The starting design was a nanobody that sat against coenzyme PQQ synthesis protein D (PqqD) from Aliiruegeria, making contact almost entirely through its CDR3 loop. All structures and binding outcomes here were predicted from modelled complexes, not measured.

Target sequence: MNATYATTDGVLESKLGDETVLLDMESGQYFGLDPVGSFVWHGLKDGKAPAEIIARLSEEFTDVPDSARADVVTFLRELAEKKLISPNA

Starting nanobody: QVQLVESGGGLVQAGGSLRLSCAASGFILSSYYTAWYRQAPGKEREWVAAISGGSGTTKYADSVKGRFTISRDNAKNTVYLQMNSLKPEDTAVYYCYVRKGFIYWGQGTQVTVSA

Modelled complex:
Amino acid sequence: MNATYATTDGVLESKLGDETVLLDMESGQYFGLDPVGSFVWHGLKDGKAPAEIIARLSEEFTDVPDSARADVVTFLRELAEKKLISPNA
Amino acid sequence: QVQLVESGGGLVQAGGSLRLSCAASGFILSSYYTAWYRQAPGKEREWVAAISGGSGTTKYADSVKGRFTISRDNAKNTVYLQMNSLKPEDTAVYYCYVRKGFIYWGQGTQVTVSA
Repeated sequence: MNATYATTDGVLESKLGDETVLLDMESGQYFGLDPVGSFVWHGLKDGKAPAEIIARLSEEFTDVPDSARADVVTFLRELAEKKLISPNA
Repeated sequence: QVQLVESGGGLVQAGGSLRLSCAASGFILSSYYTAWYRQAPGKEREWVAAISGGSGTTKYADSVKGRFTISRDNAKNTVYLQMNSLKPEDTAVYYCYVRKGFIYWGQGTQVTVSA
């Protein structure tokens, strides 16, 4: 997928080592992101397309599994379902 | 829907044993890093033990090495923490933790070790 995504306004973040905590101020919900989830989230904030983020996983992490592309796609769908991202026009 | 349910906590005398369980639903547990954390009253939550997705490589905090064993039963989609030679210092709420892009926590199970 070559589309880019915007992170939702009103989502605050706090970084704890390699993990990220998100707070959606509208809903009051907290979300924890693991190191891979954190990497993907920040890639989206930098304006990278999902394909570029996936391609960079092996540069940032060791032992990237064969399922990594599918796992990122699933994670992006979950982010959108939670209204933490939306596709750019 | 991802859910993690811990069980197996309780009250035990020092030197005793307990086995904690973390049963997962909504995903295949063996594909993901799973860990146990614990939090004693007035202290920060601390990492205890972990098992890697796939290979099942285990790691332990120094304070529990040789006493605790993490294991996984793929058929039951469950991770266990076998706790032997328990000490009062092991008293805490024990939490299951899974990395699946998002971080998932269980509700916790209380372990109390009396002198």

Numbering runs sequentially along each chain, not by an antibody scheme. The binder's Gly101 and Ile103 made backbone hydrogen bonds to the target's Asp34 and Gly32, respectively. Between them, Phe102 nestled among target residues Phe31, Leu33, Phe75, Glu78, Leu79, Lys82 and Leu84. The binder's Tyr97 and Arg99 engaged the target's Glu19, and Lys100 paired with Glu78.

All mutations below were in the binder, each step building on the best design so far, called the reference.

## Step 1

Tyrosine 32 to lysine, phenylalanine 102 to asparagine and tyrosine 104 to phenylalanine gave a large predicted regression from the starting design. No reliable pose emerged. Both tyrosines had only grazed the target, so the likeliest cause was putting a small, polar asparagine into Phe102's largely hydrophobic pocket.

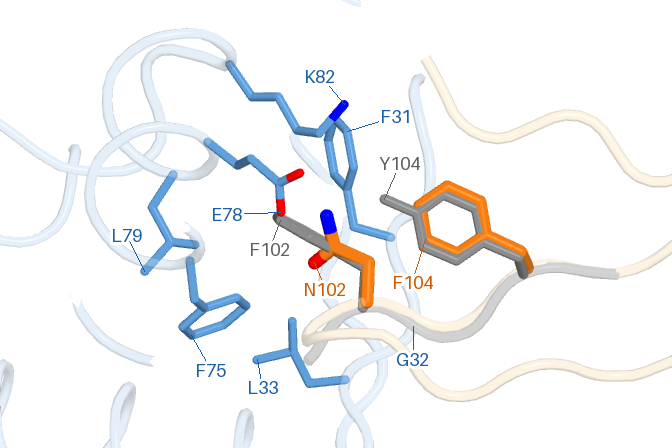
Asn102 and Phe104 overlaid on the earlier pose near the target's Phe31, Leu33 and Phe75, with old side chains gray, new ones orange and target residues blue. Dashes in these pictures mark polar contacts in a single prediction; only those that persist from model to model count as bonds in the text.

## Step 2

Glycine 101 to leucine with isoleucine 103 to valine was expected to strengthen the complex. Leu101 kept glycine's hydrogen bonds to the target's Asp34 and added packing against Val36, Gly37, Val72 and Phe75. Val103 kept isoleucine's contacts, so filling that hydrophobic patch with leucine probably supplied the gain.

Elsewhere, the binder's Tyr32 and Tyr104 gained hydrogen bonds to Asp71 and Glu78, respectively, and Arg99 added a salt bridge to Asp18. Lys100 lost its bridge to Glu78, and Phe102 its contact with Leu84. This became the reference.

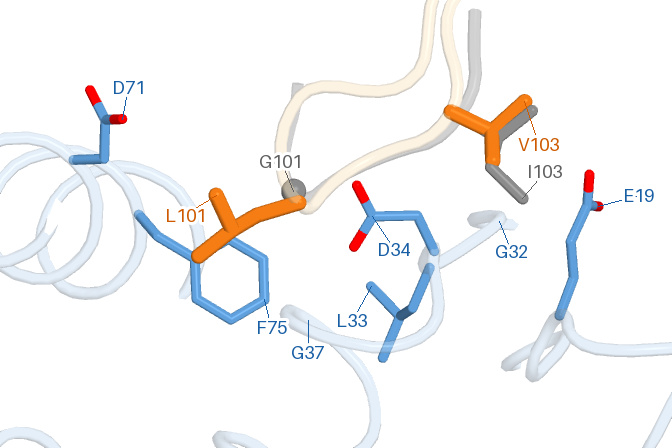
Leu101 and Val103 with the target's Gly32, Asp34, Gly37 and Phe75.

## Step 3

Leucine 101 to methionine, phenylalanine 102 to isoleucine and valine 103 to threonine came out far weaker than the reference in the prediction. Met101 preserved leucine's contacts and also reached the target's Asp71. However, Ile102 lost Phe31 and Leu33, while Thr103 gained a hydrogen bond to Gly32's backbone but stopped packing against Glu19. The lost packing apparently outweighed the gains, including Lys100's restored bridge to Glu78.

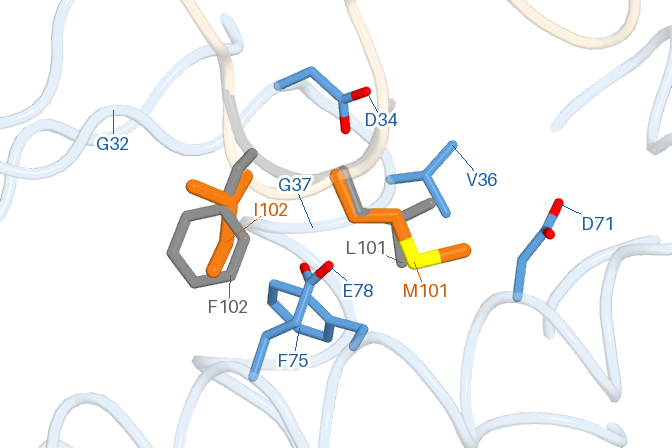
Met101 and Ile102 near the target's Val36, Asp71, Phe75 and Glu78.

## Step 4

The binder was altered by tyrosine 97 to serine, arginine 99 to tyrosine and tyrosine 104 to glycine, and its predicted grip loosened greatly. It had no dependable placement. The original residues had bonded to the target's Asp18, Glu19 and Glu78, and shortening two while removing the charge from the third plausibly left those carboxylates without partners.

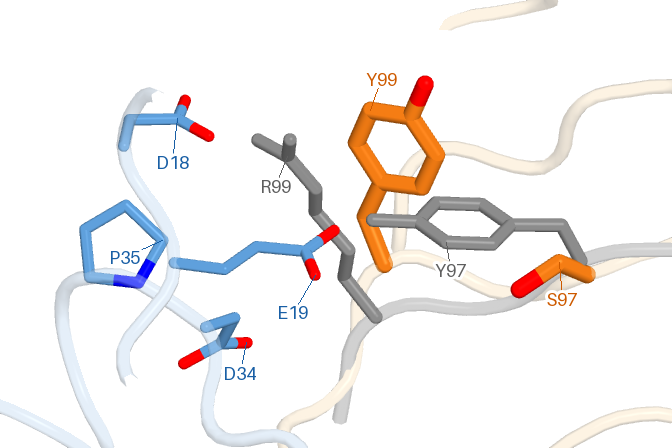
Tyr99 and Ser97 laid onto the earlier pose beside the target's Asp18, Glu19 and Asp34.

## Step 5

With tyrosine 97 to tryptophan, phenylalanine 102 to histidine and tyrosine 104 to phenylalanine, the predicted result was a large loss of binding. Although every position stayed aromatic, the pose became uncertain. The hydroxyls available to the target's Glu19 and Glu78 were gone, and the pocket received a more polar ring; any of these could have mattered.

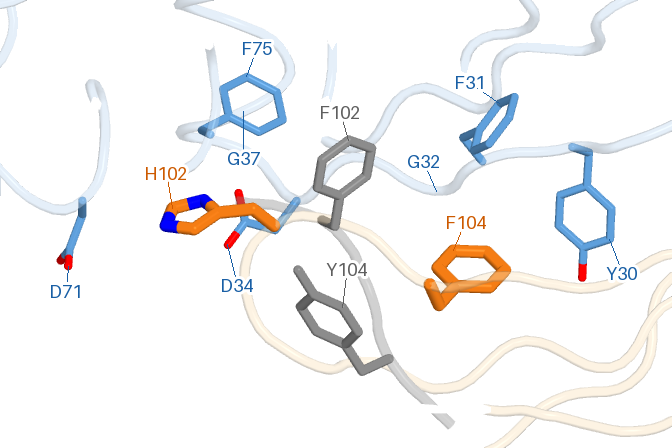
His102 and Phe104 with the target's Phe31, Gly32, Asp34 and Phe75.

## Step 6

After tyrosine 32 to glutamate, tyrosine 97 to aspartate and leucine 101 to tyrosine, modelled binding deteriorated sharply, leaving no trustworthy pose. The old tyrosines had hydrogen-bonded to the target's Asp71 and Glu19, which would probably repel acidic replacements. Tyr101 may also have crowded leucine's patch.

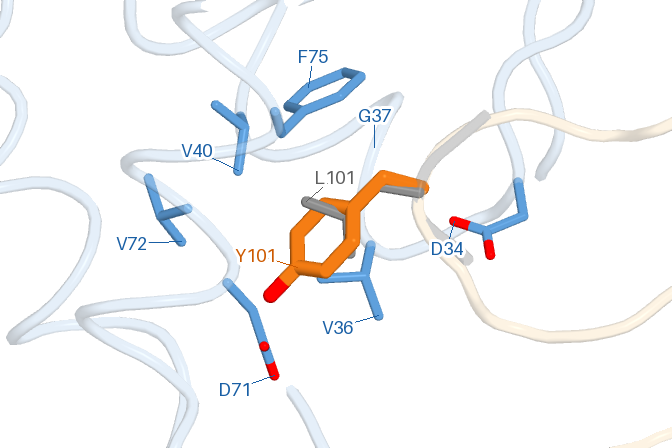
Tyr101 beside the target's Val36, Val40, Val72 and Phe75.

## Step 7

Leucine 101 to glutamine, on its own, was a major predicted regression. The model could not place the binder reliably. Even glycine had supported a pose here, so lost packing seemed an incomplete explanation. Burying a polar amide against the target's Val36, Val72 and Phe75 probably carried its own cost.

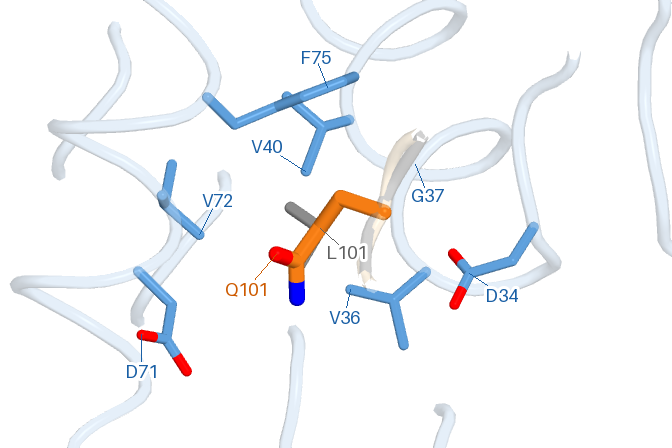
Gln101 near the target's Asp34, Val36, Val72 and Phe75.

## Step 8

Tyrosine 97 to phenylalanine, lysine 100 to leucine and tyrosine 104 to leucine were expected to weaken the complex greatly. No clear pose remained. Lys100 had only brushed the target, but the tyrosines had hydrogen-bonded to its Glu19 and Glu78. Purely hydrophobic side chains seemed poorly suited to this acidic rim.

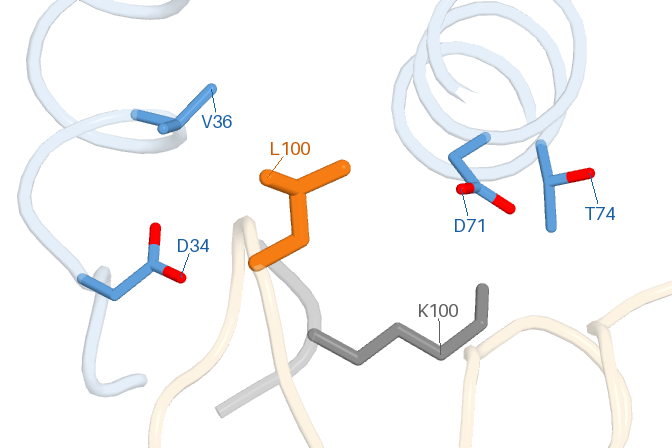
Leu100 with the target's Asp34, Val36, Asp71 and Thr74.

## Step 9

Arginine 99 to serine, valine 103 to serine and tyrosine 104 to lysine were computed to bind far more weakly than the reference. The placement was unreliable. Serine could neither replace arginine's salt bridges nor offer valine's nonpolar surface to the target's Leu33. Lysine might have paired with Glu78, but its effect could not be separated.

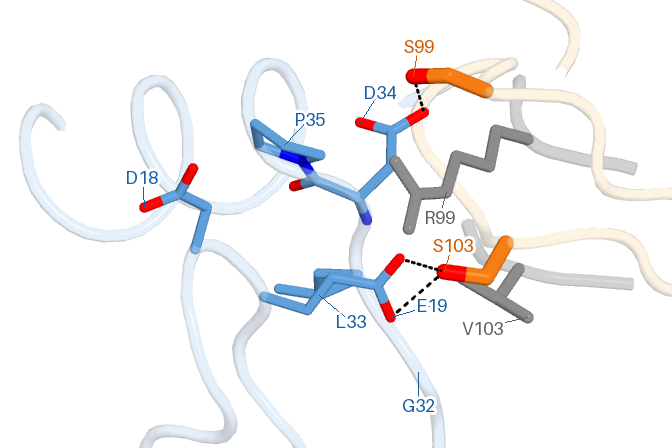
Ser103 and Ser99 near the target's Asp18, Glu19, Leu33 and Asp34.

## Step 10

The binder took on phenylalanine 102 to tyrosine and valine 103 to tyrosine, and its modelled hold became much looser. No convincing pose was found. A hydroxyl may have fitted badly in Phe102's pocket, or a ring at 103 may have disrupted the backbone pairing with the target's Gly32.

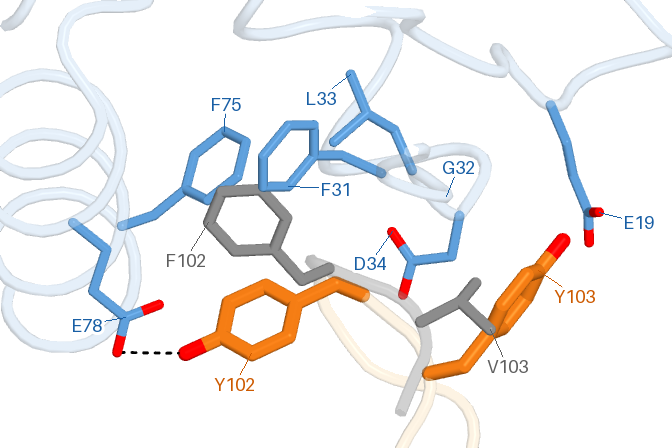
Tyr102 and Tyr103 with the target's Phe31, Gly32, Leu33 and Phe75.

## Step 11

Arginine 99 to asparagine alone brought a predicted loss of binding. Asn99 still lay against the target's Asp34, but the salt bridges to Asp18 and Glu19 disappeared. Because the pose survived, arginine's reach and charge appeared to reinforce the interface without being essential to it.

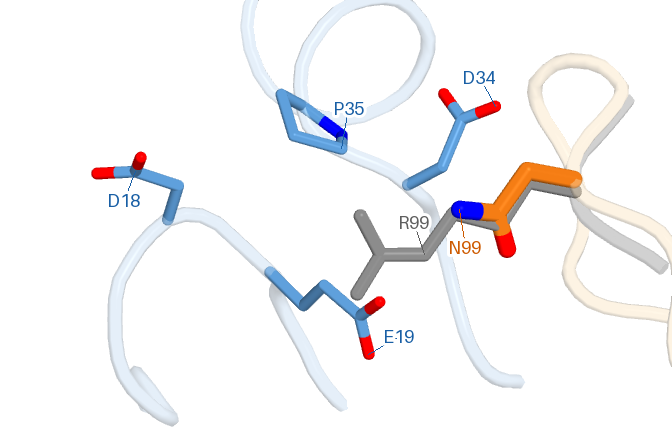
Asn99 beside the target's Asp18, Glu19, Asp34 and Pro35.

## Step 12

With tyrosine 104 to glutamine, predicted binding fell far below the reference, and the pose was no longer dependable. Tyr104 had hydrogen-bonded to the target's Glu78, which hardly explained so large a drop. Glutamine can also donate hydrogen bonds, so tyrosine's reach, or its ring's support of the loop, may have mattered.

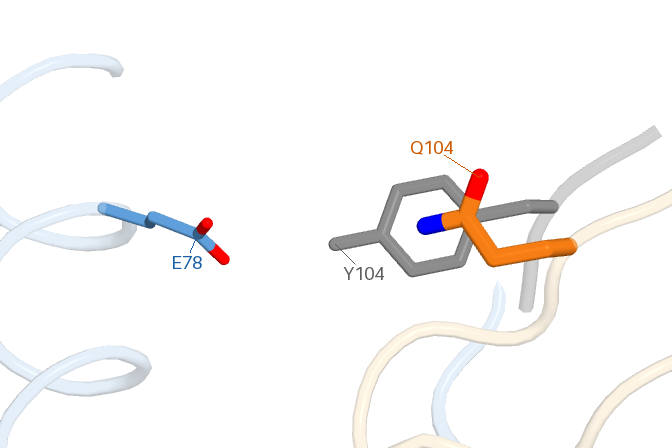
Gln104 and the target's Glu78.

## Step 13

Isoleucine 28 to threonine was a predicted improvement on the reference. Neither side chain at this CDR1 position touched the target consistently, so contacts did not explain the gain. Thr28 was carried forward.

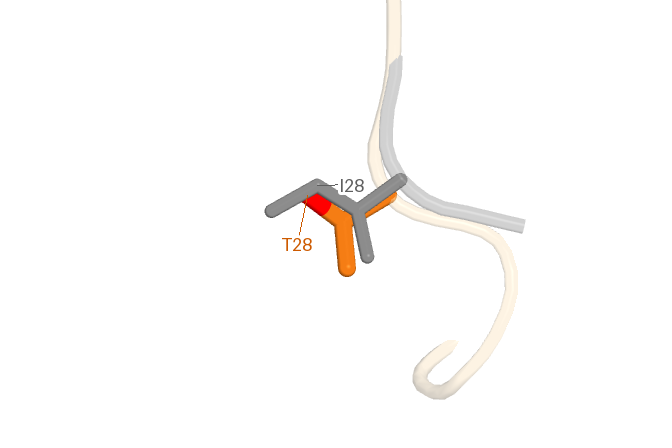
Thr28, with no target residue close enough to draw.

## Step 14

Arginine 99 to glycine, leucine 101 to phenylalanine and phenylalanine 102 to valine were expected to weaken the complex severely. The binder found no reliable position. Glycine removed the salt bridges to the target's Asp18 and Glu19, valine probably underfilled the pocket, and phenylalanine may have been too bulky beside Gly37.

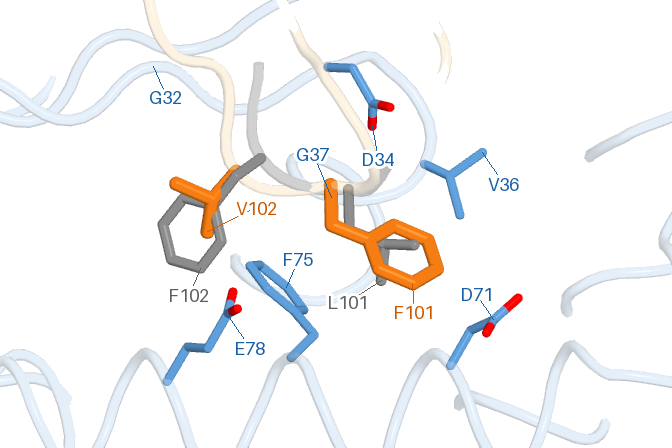
Phe101 and Val102 near the target's Val36, Gly37, Phe75 and Glu78.

## Step 15

Arginine 99 to phenylalanine with valine 103 to glutamate was far weaker in the model, with no credible pose. The pair removed a positive charge and added a negative one where valine had packed against the target's Glu19 and Asp34, making repulsion a likely contributor.

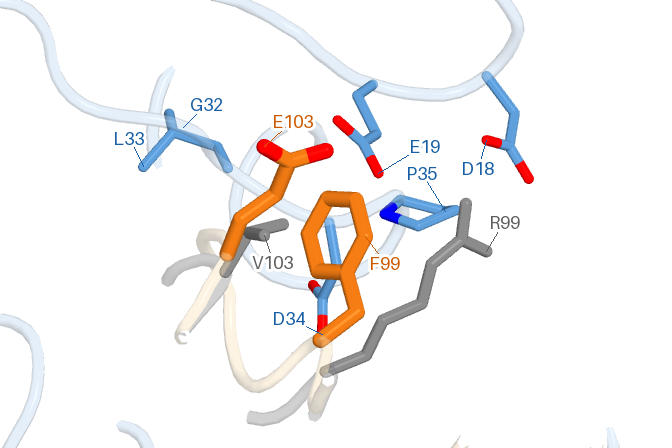
Phe99 and Glu103 superimposed on the earlier pose by the target's Asp18, Glu19 and Asp34.

## Step 16

The binder was changed by glycine 53 to alanine, tyrosine 97 to lysine and valine 103 to isoleucine, and its predicted grip tightened. Lys97 replaced tyrosine's hydrogen bond and packing with a salt bridge to the target's Glu19. Ile103 restored the starting residue and kept valine's contacts, while Ala53 in CDR2 made no lasting contact. The charge pairing was a plausible cause, though it was not tested alone. All three were kept.

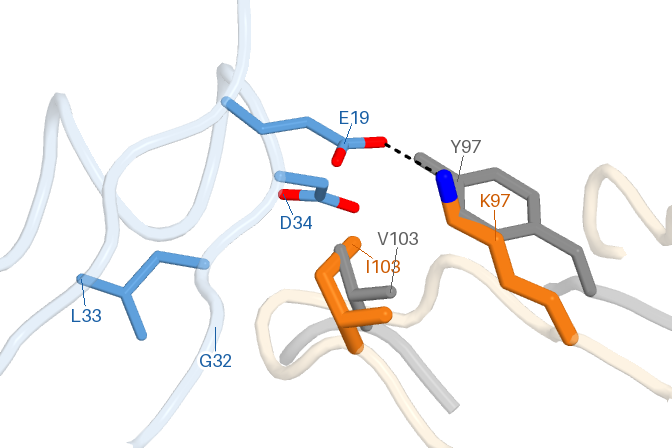
Ile103 and Lys97 with the target's Glu19, Gly32, Leu33 and Asp34.

## What this target wants

The best design came from step 16 and differed from the start by Thr28, Ala53, Lys97 and Leu101. It was predicted to bind far better than the start, with moderate confidence in the modelled interface.

Final nanobody: QVQLVESGGGLVQAGGSLRLSCAASGFTLSSYYTAWYRQAPGKEREWVAAISAGSGTTKYADSVKGRFTISRDNAKNTVYLQMNSLKPEDTAVYYCKVRKLFIYWGQGTQVTVSA

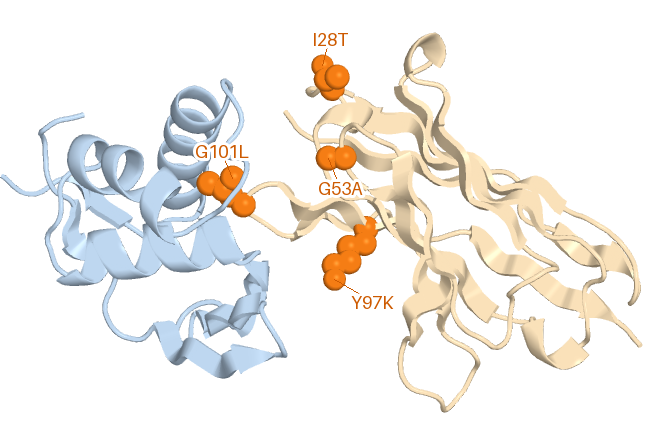
The final complex, with the target pale blue, the binder pale orange and side chains differing from the start as orange spheres.

The predictions favor a hydrophobic CDR3 core, with backbone hydrogen bonds to the target's Gly32 and Asp34. That means leucine at binder position 101 against Val36, Val72 and Phe75, phenylalanine at 102 in the pocket lined by Phe31, Leu33, Phe75 and Leu79, and isoleucine or valine at 103.

Around that core, they favor partners for the target's acidic residues: Lys97 for Glu19, Arg99 for Asp18 and Glu19, Tyr32 and Lys100 for Asp71, and Tyr104 for Glu78.

The clearest things to avoid, each predicted to hurt on its own, are glutamine at 101 or 104 and asparagine at 99. Combined mutations also argue, less directly, against replacing Phe102, putting polar or aromatic side chains at 103, and adding negative charge along the acidic rim.